# Substitutions in a nanobody against glutathione peroxidase

Our target was glutathione peroxidase from leotiomyceta: MAACKESPFYNFKVLDRNGREYPLSSTKGKVVLVVNTASKCSFTAQYQGLEDIYRQLREQYEEGFVILGFPCNQFLRQEPGSNDEIQSFCQLNYGVTFPVLAKVNVNGGQTAPIYRWLKKQKRESLGCRRITWNFTKFVIDRHGRVRSRWSPTRKPENLEAHLVELLKEH

The starting nanobody, numbered sequentially along its chain, was: EVQLVESGGGLVQPGRSLTLSCAASGFTSSIQSVGWYRQAPGKQRELVAAIYGSYANYADSVKGRFTISRDNAKNSIYLQMNSLRPEDTALYYCAAQLPDDSDTMYWGQGTQVTVSS

Predicted starting complex, target first:
């Protein structure tokens, strides 16, 4: 076993909407819900459920919970806009208050390193590692371990019991 | 060989209807998602309508007027276009993605729709 026990999750470089580093180290000790997102998808209404559980869990667990949205244009080009347009869309249509980061690739040769790692940690139904569609969810516990992966069709509100279970862990 | 072949385009008067068809052949695995796109002169190609599984979605500019459907038995994708407007004039493309290759969009050659003003 390696001498270092800290998860690689905290060391990946990800960029915020302005192209500046979002420090994943700031998520240490938190339960993190990671979602690849799109503005022009039949599942885009899931932003409402994501915002609802974000507010609810932060009311009870404060800084213990964070959602990270990763816009991605790889699924039928359903996220064609700029990072600024994506931010405006999320704010105006769904009142999103969780971080929505810079657009990334989640499959193929230009896959963001964080997604390359996430895909190795958990498979979806039928054993598939690749991201299958917009709004695929990964749940990371307070120690940076990937505990679950949820298909695009699973509504955010159906994750609440699982997230609470992990939030109660030390 | 993978092919998508569109048909059904033409010249129509405003307010009329057209149905576009797209015949898909040569795919070695099931198609995950399909879409119709359009490109007007001097503009970027834009998504018009898409299907993923049983879920369909539409560009705001065509909601309520256009309907996408597919017939898996015939490997065909359709776009019913009602209440056509001059601004719907464009080259319309069918596109598909496979579940194991999200980096590749398979495109047809397009069918022209012209709505005379």
């Amino acid at each position: 076993m390696a001498a270092c026990k800290e998860s690689p999750f905290y060391n990946f470089k990800v960029l915020d909407r302005n192209g500046r580093e979002y420090p994943l180290s700031s998520t240490k000790g938190k339960v993190v819900l990671v979602v690849n997102t799109a503005s022009k998808c039949s599942f885009t209404a899931q932003y409402q459920g994501l915002e609802d559980i974000y507010r609810q869990l932060r009311e009870q667990y404060e800084e213990g919970f964070v959602i990270l949205g990763f816009p991605c244009n790889q699924f039928l080009r359903q996220e064609p806009g700029s990072n600024d347009e994506i931010q405006s869309f999320c704010q105006l249509n769904y009142g999103v208050t969780f971080p929505v980061l810079a657009k990334v690739n989640v499959n193929g040769g230009q896959t963001a390193p964080i997604y390359r790692w996430l895909k190795k940690q958990k498979r979806e139904s039928l054993g598939c590692r690749r991201i299958t569609w917009n709004f695929t969810k990964f749940v990371i516990d307070r120690h940076g371990r990937v505990r679950s992966r949820w298909s695009p069709t699973r509504k955010p509100e159906n994750l609440e019991a699982h997230l609470v279970e992990l939030l109660k862990e030390h | 060989e993978v092919q998508l072949v569109e048909s059904g385009g033409g010249l129509v008067q405003p307010g009329r209807s057209l149905t576009l068809s797209c015949a898909a052949s040569g795919f070695t695995s099931s198609i995950q998602s399909v879409g119709w796109y359009r490109q007007a002169p001097g503009k970027q190609r834009e998504l018009v309508a898409a299907i993923y599984g049983s879920y369909a979605n539409y560009a705001d500019s065509v909601k309520g007027r256009f309907t996408i459907s597919r017939d898996n038995a015939k490997n065909s994708i359709y776009l019913q276009m009602n209440s056509l407007r001059p601004e719907d004039t464009a080259l319309y493309y069918c596109a598909a993605q496979l579940p194991d290759d999200s980096d590749t969009m398979y495109w047809g050659q397009g069918t022209q729709v012209t709505v005379s003003s």

Every structure and every effect on binding here was a computational prediction, not a measurement.

## N57L

Let's begin in CDR2. When N57L was introduced into the starting design, predicted binding declined sharply. The binder's Asn57 had hydrogen-bonded to the backbone of target Lys40 and rested against Cys41 and Ser42. Leucine is similar in size, but its side chain cannot hydrogen-bond, which may have been the cost. The variant could not be placed reliably on the target, so its contacts were unknown. Asn57 stayed.

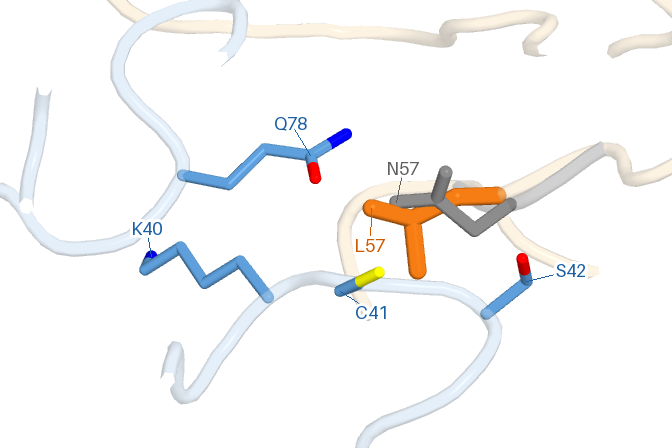
N57L, laid onto the earlier design's pose, with the old side chain gray, the new one orange, and target Lys40, Cys41, Ser42 and Gln78 blue. In every panel, a dashed line is a polar contact in that particular model; the text goes by what most predictions agree on, which may be fewer bonds.

## Y55M

The predicted effect of Y55M, also in CDR2, was strongly unfavorable. The binder's Tyr55 had lain against target Thr153 and Phe43, a helix residue. With methionine, no trustworthy arrangement of the complex emerged. Perhaps a flexible chain could not replace a broad, flat ring against phenylalanine. The starting design remained the best so far.

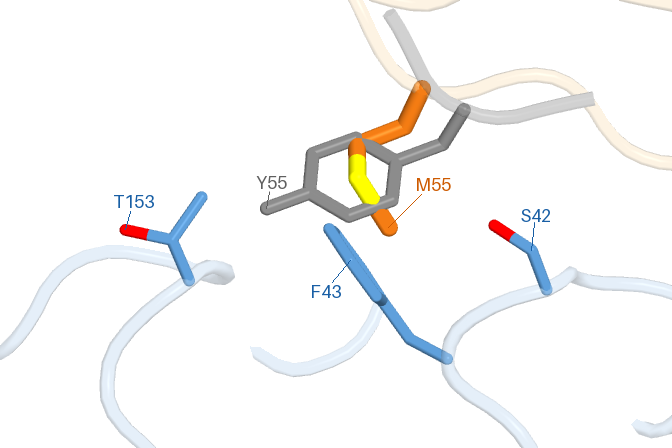
Y55M, with target Ser42, Phe43 and Thr153.

## Y52W

As a result of Y52W, predicted affinity increased. Tyrosine at this CDR2 position had packed against the target's Phe43 and Trp133. Tryptophan kept those partners and also reached target Pro152, so its larger ring system probably covered this hydrophobic patch more fully. This became the best design so far.

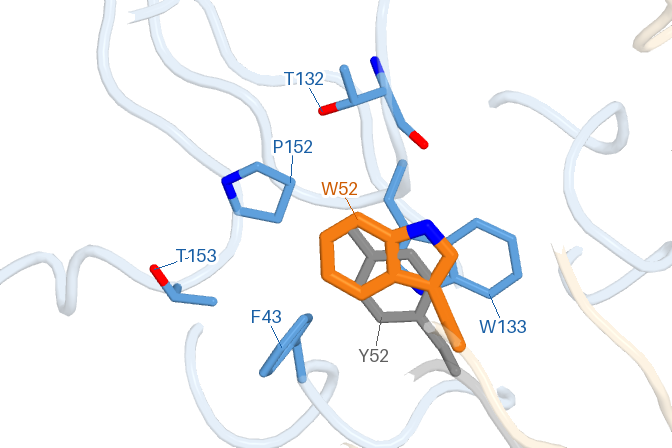
Y52W, with target Phe43, Trp133, Pro152 and their neighbors.

## S102T

When S102T was added in CDR3, modelled binding improved. In the Trp52 design, the binder's Ser102 had touched target Gln74 and Asn107, hydrogen-bonding to the latter. Threonine gave up Asn107 and sat against target Gln74 and Phe75. Its extra methyl group may have made packing beside that aromatic ring worth more than the lost bond. S102T was carried forward with Y52W.

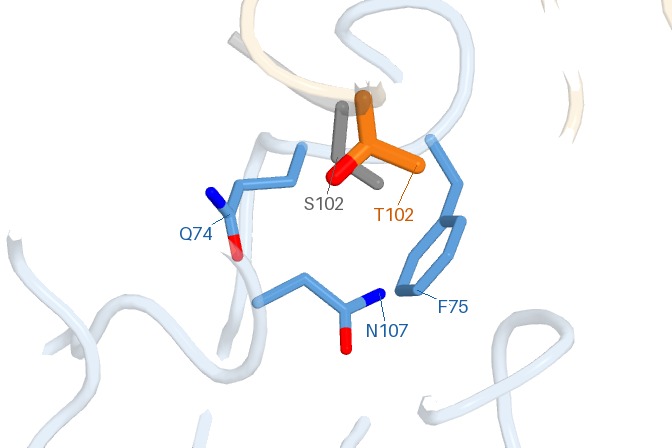
S102T, with target Gln74, Phe75 and Asn107.

## L98T

For L98T, the computed effect on binding was essentially null. Although this position lay in CDR3, neither leucine nor threonine made a lasting contact with the target, which probably explained why a smaller, more polar side chain mattered so little. The substitution was not kept.

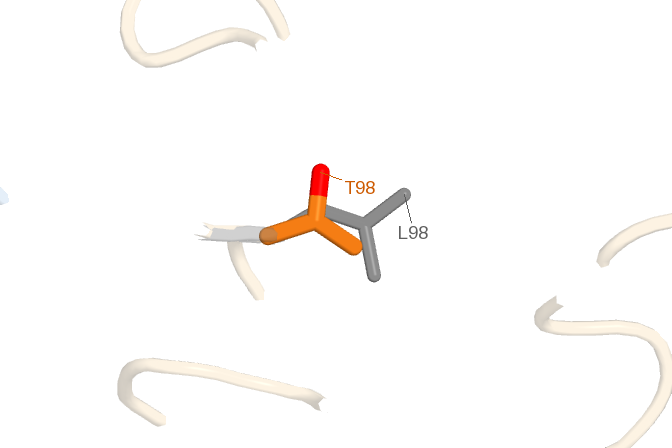
L98T, with no target residue near enough to be drawn.

## A56Y

With A56Y in CDR2, expected affinity fell steeply. Alanine had only grazed target Ser42, and tyrosine did no more. Over in CDR3, however, the binder's Gln97 lost its packing against target Phe75. The bulky ring may have shifted how the nanobody sat, although the local contacts did not explain so large a drop. Ala56 was retained.

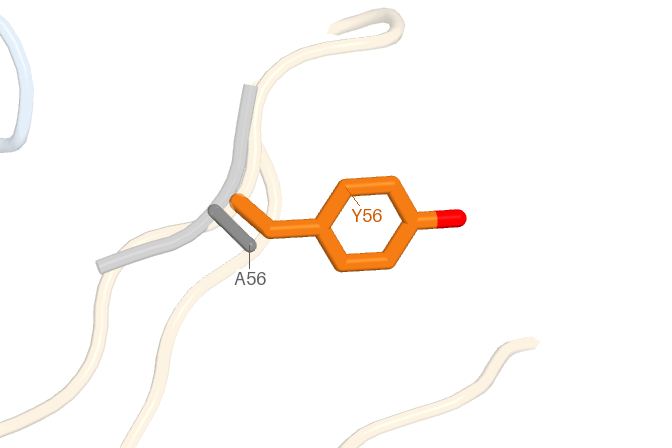
A56Y, with no target residue close enough to appear.

## V34L

When V34L went into the best design so far, predicted binding held about steady. Both side chains at this CDR1 position merely brushed target Leu76, so the added carbon found nothing new to grip. The binder's framework residue Leu47 lost contact with target Gln78, apparently at little cost. Val34 stayed in place.

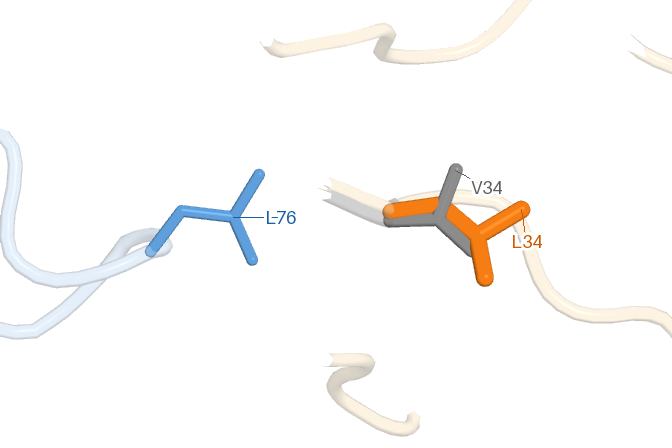
V34L, with target Leu76.

## N57E

Back in CDR2, the predicted effect of N57E was strongly unfavorable. Asparagine's hydrogen bond to the target's Lys40 backbone disappeared, as did its packing against Cys41. Glutamate instead hydrogen-bonded to target Ser42, Gln78 and Trp133, packing against Ser42 and Trp133, and the binder's Gln32 gained a bond to target Arg130.

So why the decline? Elsewhere, the binder's Tyr55 came away from target Phe43, while its Gln97 and Thr102 both left target Phe75. The longer, charged side chain seemed to have rearranged the interface at the expense of aromatic packing. Taken with N57L, this suggested a need for a short, neutral, polar residue. Asn57 was kept.

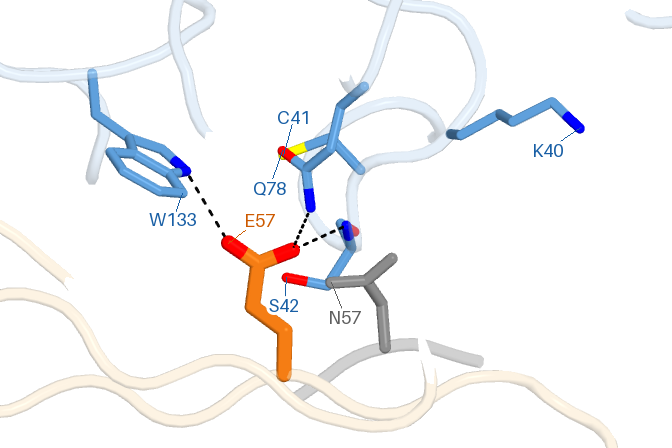
N57E, with target Lys40, Cys41, Ser42, Gln78 and Trp133.

## M105Y

As a result of M105Y in CDR3, computed affinity decreased greatly. Methionine had lain against target Leu76 and Arg77. Tyrosine preserved that packing and added hydrogen bonds to their backbones, while the binder's Leu47 lost target Gln78. But remember that the same loss had been tolerated with V34L, so the contacts left this result unexplained. Met105 remained.

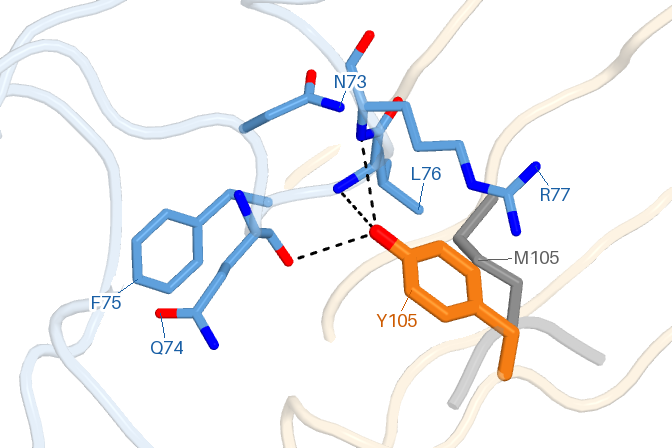
M105Y, with the target stretch from Asn73 to Arg77.

## P99D

When P99D was introduced into CDR3, predicted binding dropped sharply. The backbone of the binder's Pro99 had hydrogen-bonded to target Arg130, and aspartate formed a salt bridge with that arginine instead. The binder also gained packing from Ala50 to target Trp133 and a hydrogen bond from Asn57 to target Ser42.

Against that, Asn57 let go of target Lys40 and Cys41, and the binder's Tyr55 lost target Phe43. Proline restricts the backbone, so removing it may have loosened CDR3 and pulled CDR2 out of position. The design kept Pro99.

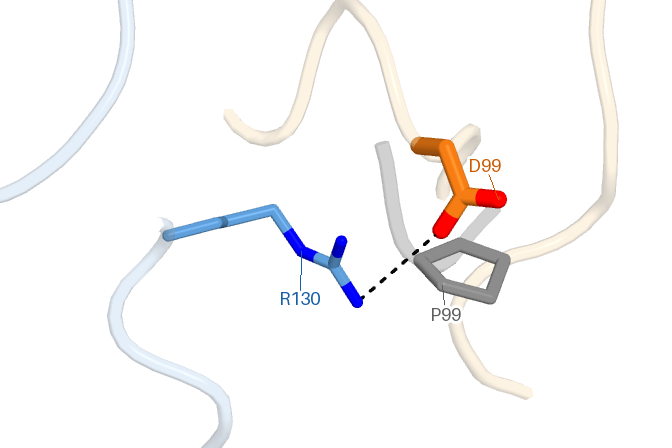
P99D, with target Arg130.

## Q97N

The modelled effect of Q97N on binding was unfavorable. From CDR3, Gln97 had hydrogen-bonded to the backbones of target Gln74 and Leu76 and packed against Phe75 and Leu76. Asparagine held only the bond to Leu76. It carries the same amide on a chain one carbon shorter, so reach was the likely problem. Glutamine stayed.

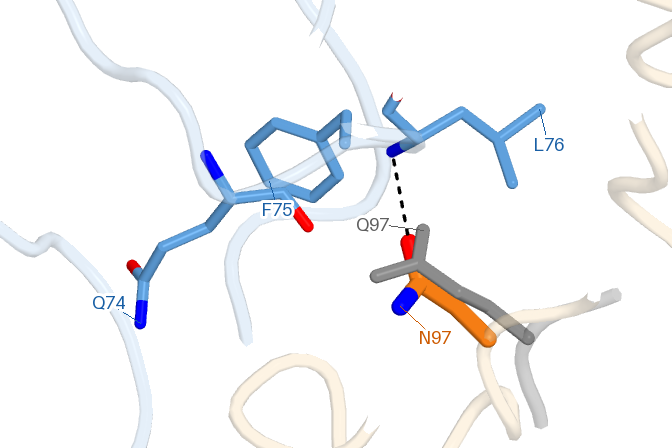
Q97N, with target Gln74, Phe75 and Leu76.

## G53R

With G53R in CDR2, predicted affinity rose. Glycine had made no persistent contact with the target, and arginine only skimmed target Thr132. So light a touch hardly accounted for the gain. Replacing a flexible glycine might have steadied the loop beside the binder's Trp52, but that is conjecture. G53R joined Y52W and S102T in the best design so far.

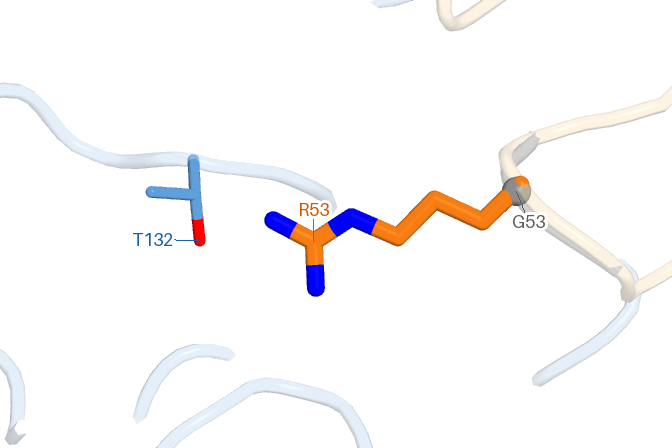
G53R, with target Thr132.

## I51V

When I51V was made in that design, expected binding was about unchanged. Isoleucine and valine at this CDR2 position each had only marginal contact with target Leu76. Both are branched and hydrophobic, so trimming a carbon presumably disturbed little. The substitution was not carried forward.

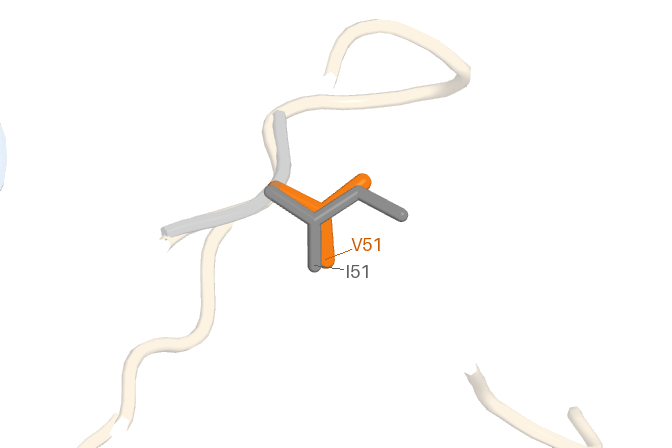
I51V, with no target residue within drawing distance.

## Q97L

The prediction for Q97L in CDR3 was strongly unfavorable. Leucine still packed against target Phe75, but lost glutamine's packing against Leu76 and its bonds to the target backbone. The binder's Thr102 moved from target Gln74 to Asn107, and its Asn57 gained a hydrogen bond to target Gln78. Put this beside Q97N, and the position appeared to need both an amide and the length to deliver it. Gln97 was retained.

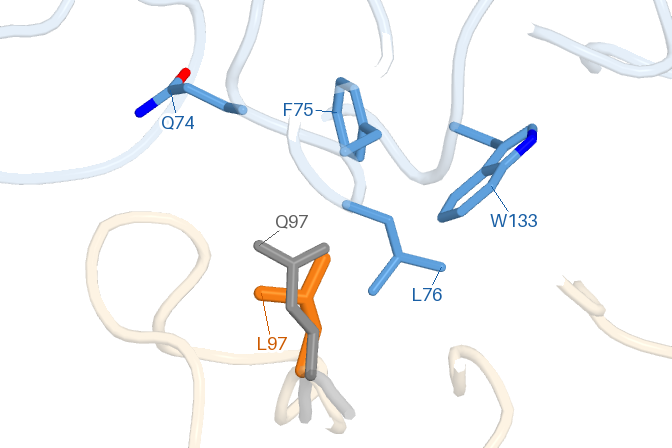
Q97L, with target Gln74, Phe75, Leu76 and Trp133.

## S33L

As a result of S33L in CDR1, modelled affinity decreased greatly. Leucine touched the same target residues as serine, Leu76 and Trp133. Meanwhile the binder's Gln97 lost target Phe75, and its Asn57 picked up a hydrogen bond to target Gln78. Even between hydrophobic neighbors, there may simply have been no room for a larger side chain. Ser33 stayed.

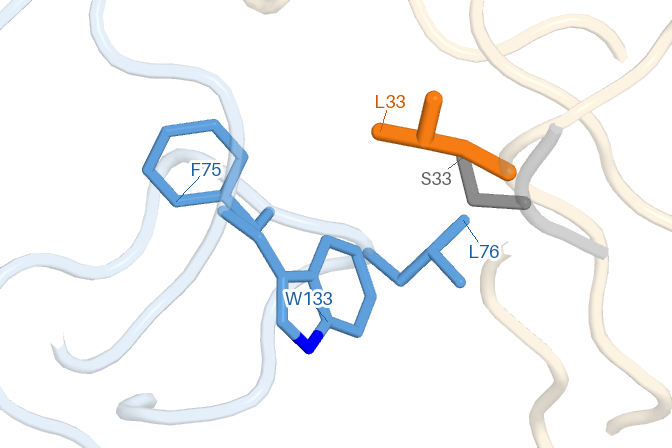
S33L, with target Phe75, Leu76 and Trp133.

## What this target wanted from a binder

The best design overall carried Y52W, G53R and S102T. It was predicted to bind far better than the start, with a confidently modelled interface.

Its sequence was: EVQLVESGGGLVQPGRSLTLSCAASGFTSSIQSVGWYRQAPGKQRELVAAIWRSYANYADSVKGRFTISRDNAKNSIYLQMNSLRPEDTALYYCAAQLPDDTDTMYWGQGTQVTVSS

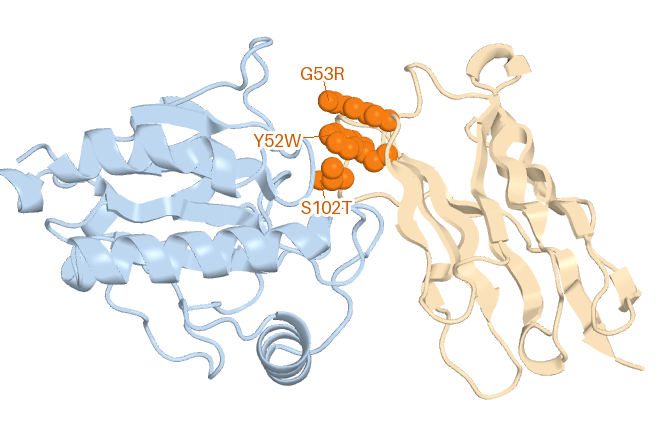
The whole final complex, with the target pale blue, the binder pale orange, and the side chains from Y52W, G53R and S102T as orange spheres.

So what did the predictions favor? In CDR2, they favored large aromatics, Trp52 and Tyr55, over the target patch formed by Phe43, Trp133, Pro152 and Thr153. Beside them, the short amide of Asn57 suited the target backbone at Lys40 and Ser42. Arginine was preferred to glycine at binder position 53, for unclear reasons.

Along the target loop from Gln74 to Arg77, they favored the binder's long amide Gln97, compact Thr102 and flexible Met105. The binder's Tyr37 and Asp103 also hydrogen-bonded to this loop, though neither was varied. A small serine was preferred at binder position 33, and proline at 99, facing target Arg130.

The predictions argued against bulkier residues at binder positions 33, 56 and 105, and against giving up the ring at 55 or the amides at 57 and 97. Nor did they reward new hydrogen bonds or a salt bridge for their own sake: every design seen to lose packing against the target's Phe43 or Phe75 was predicted to bind less well, whatever it gained elsewhere.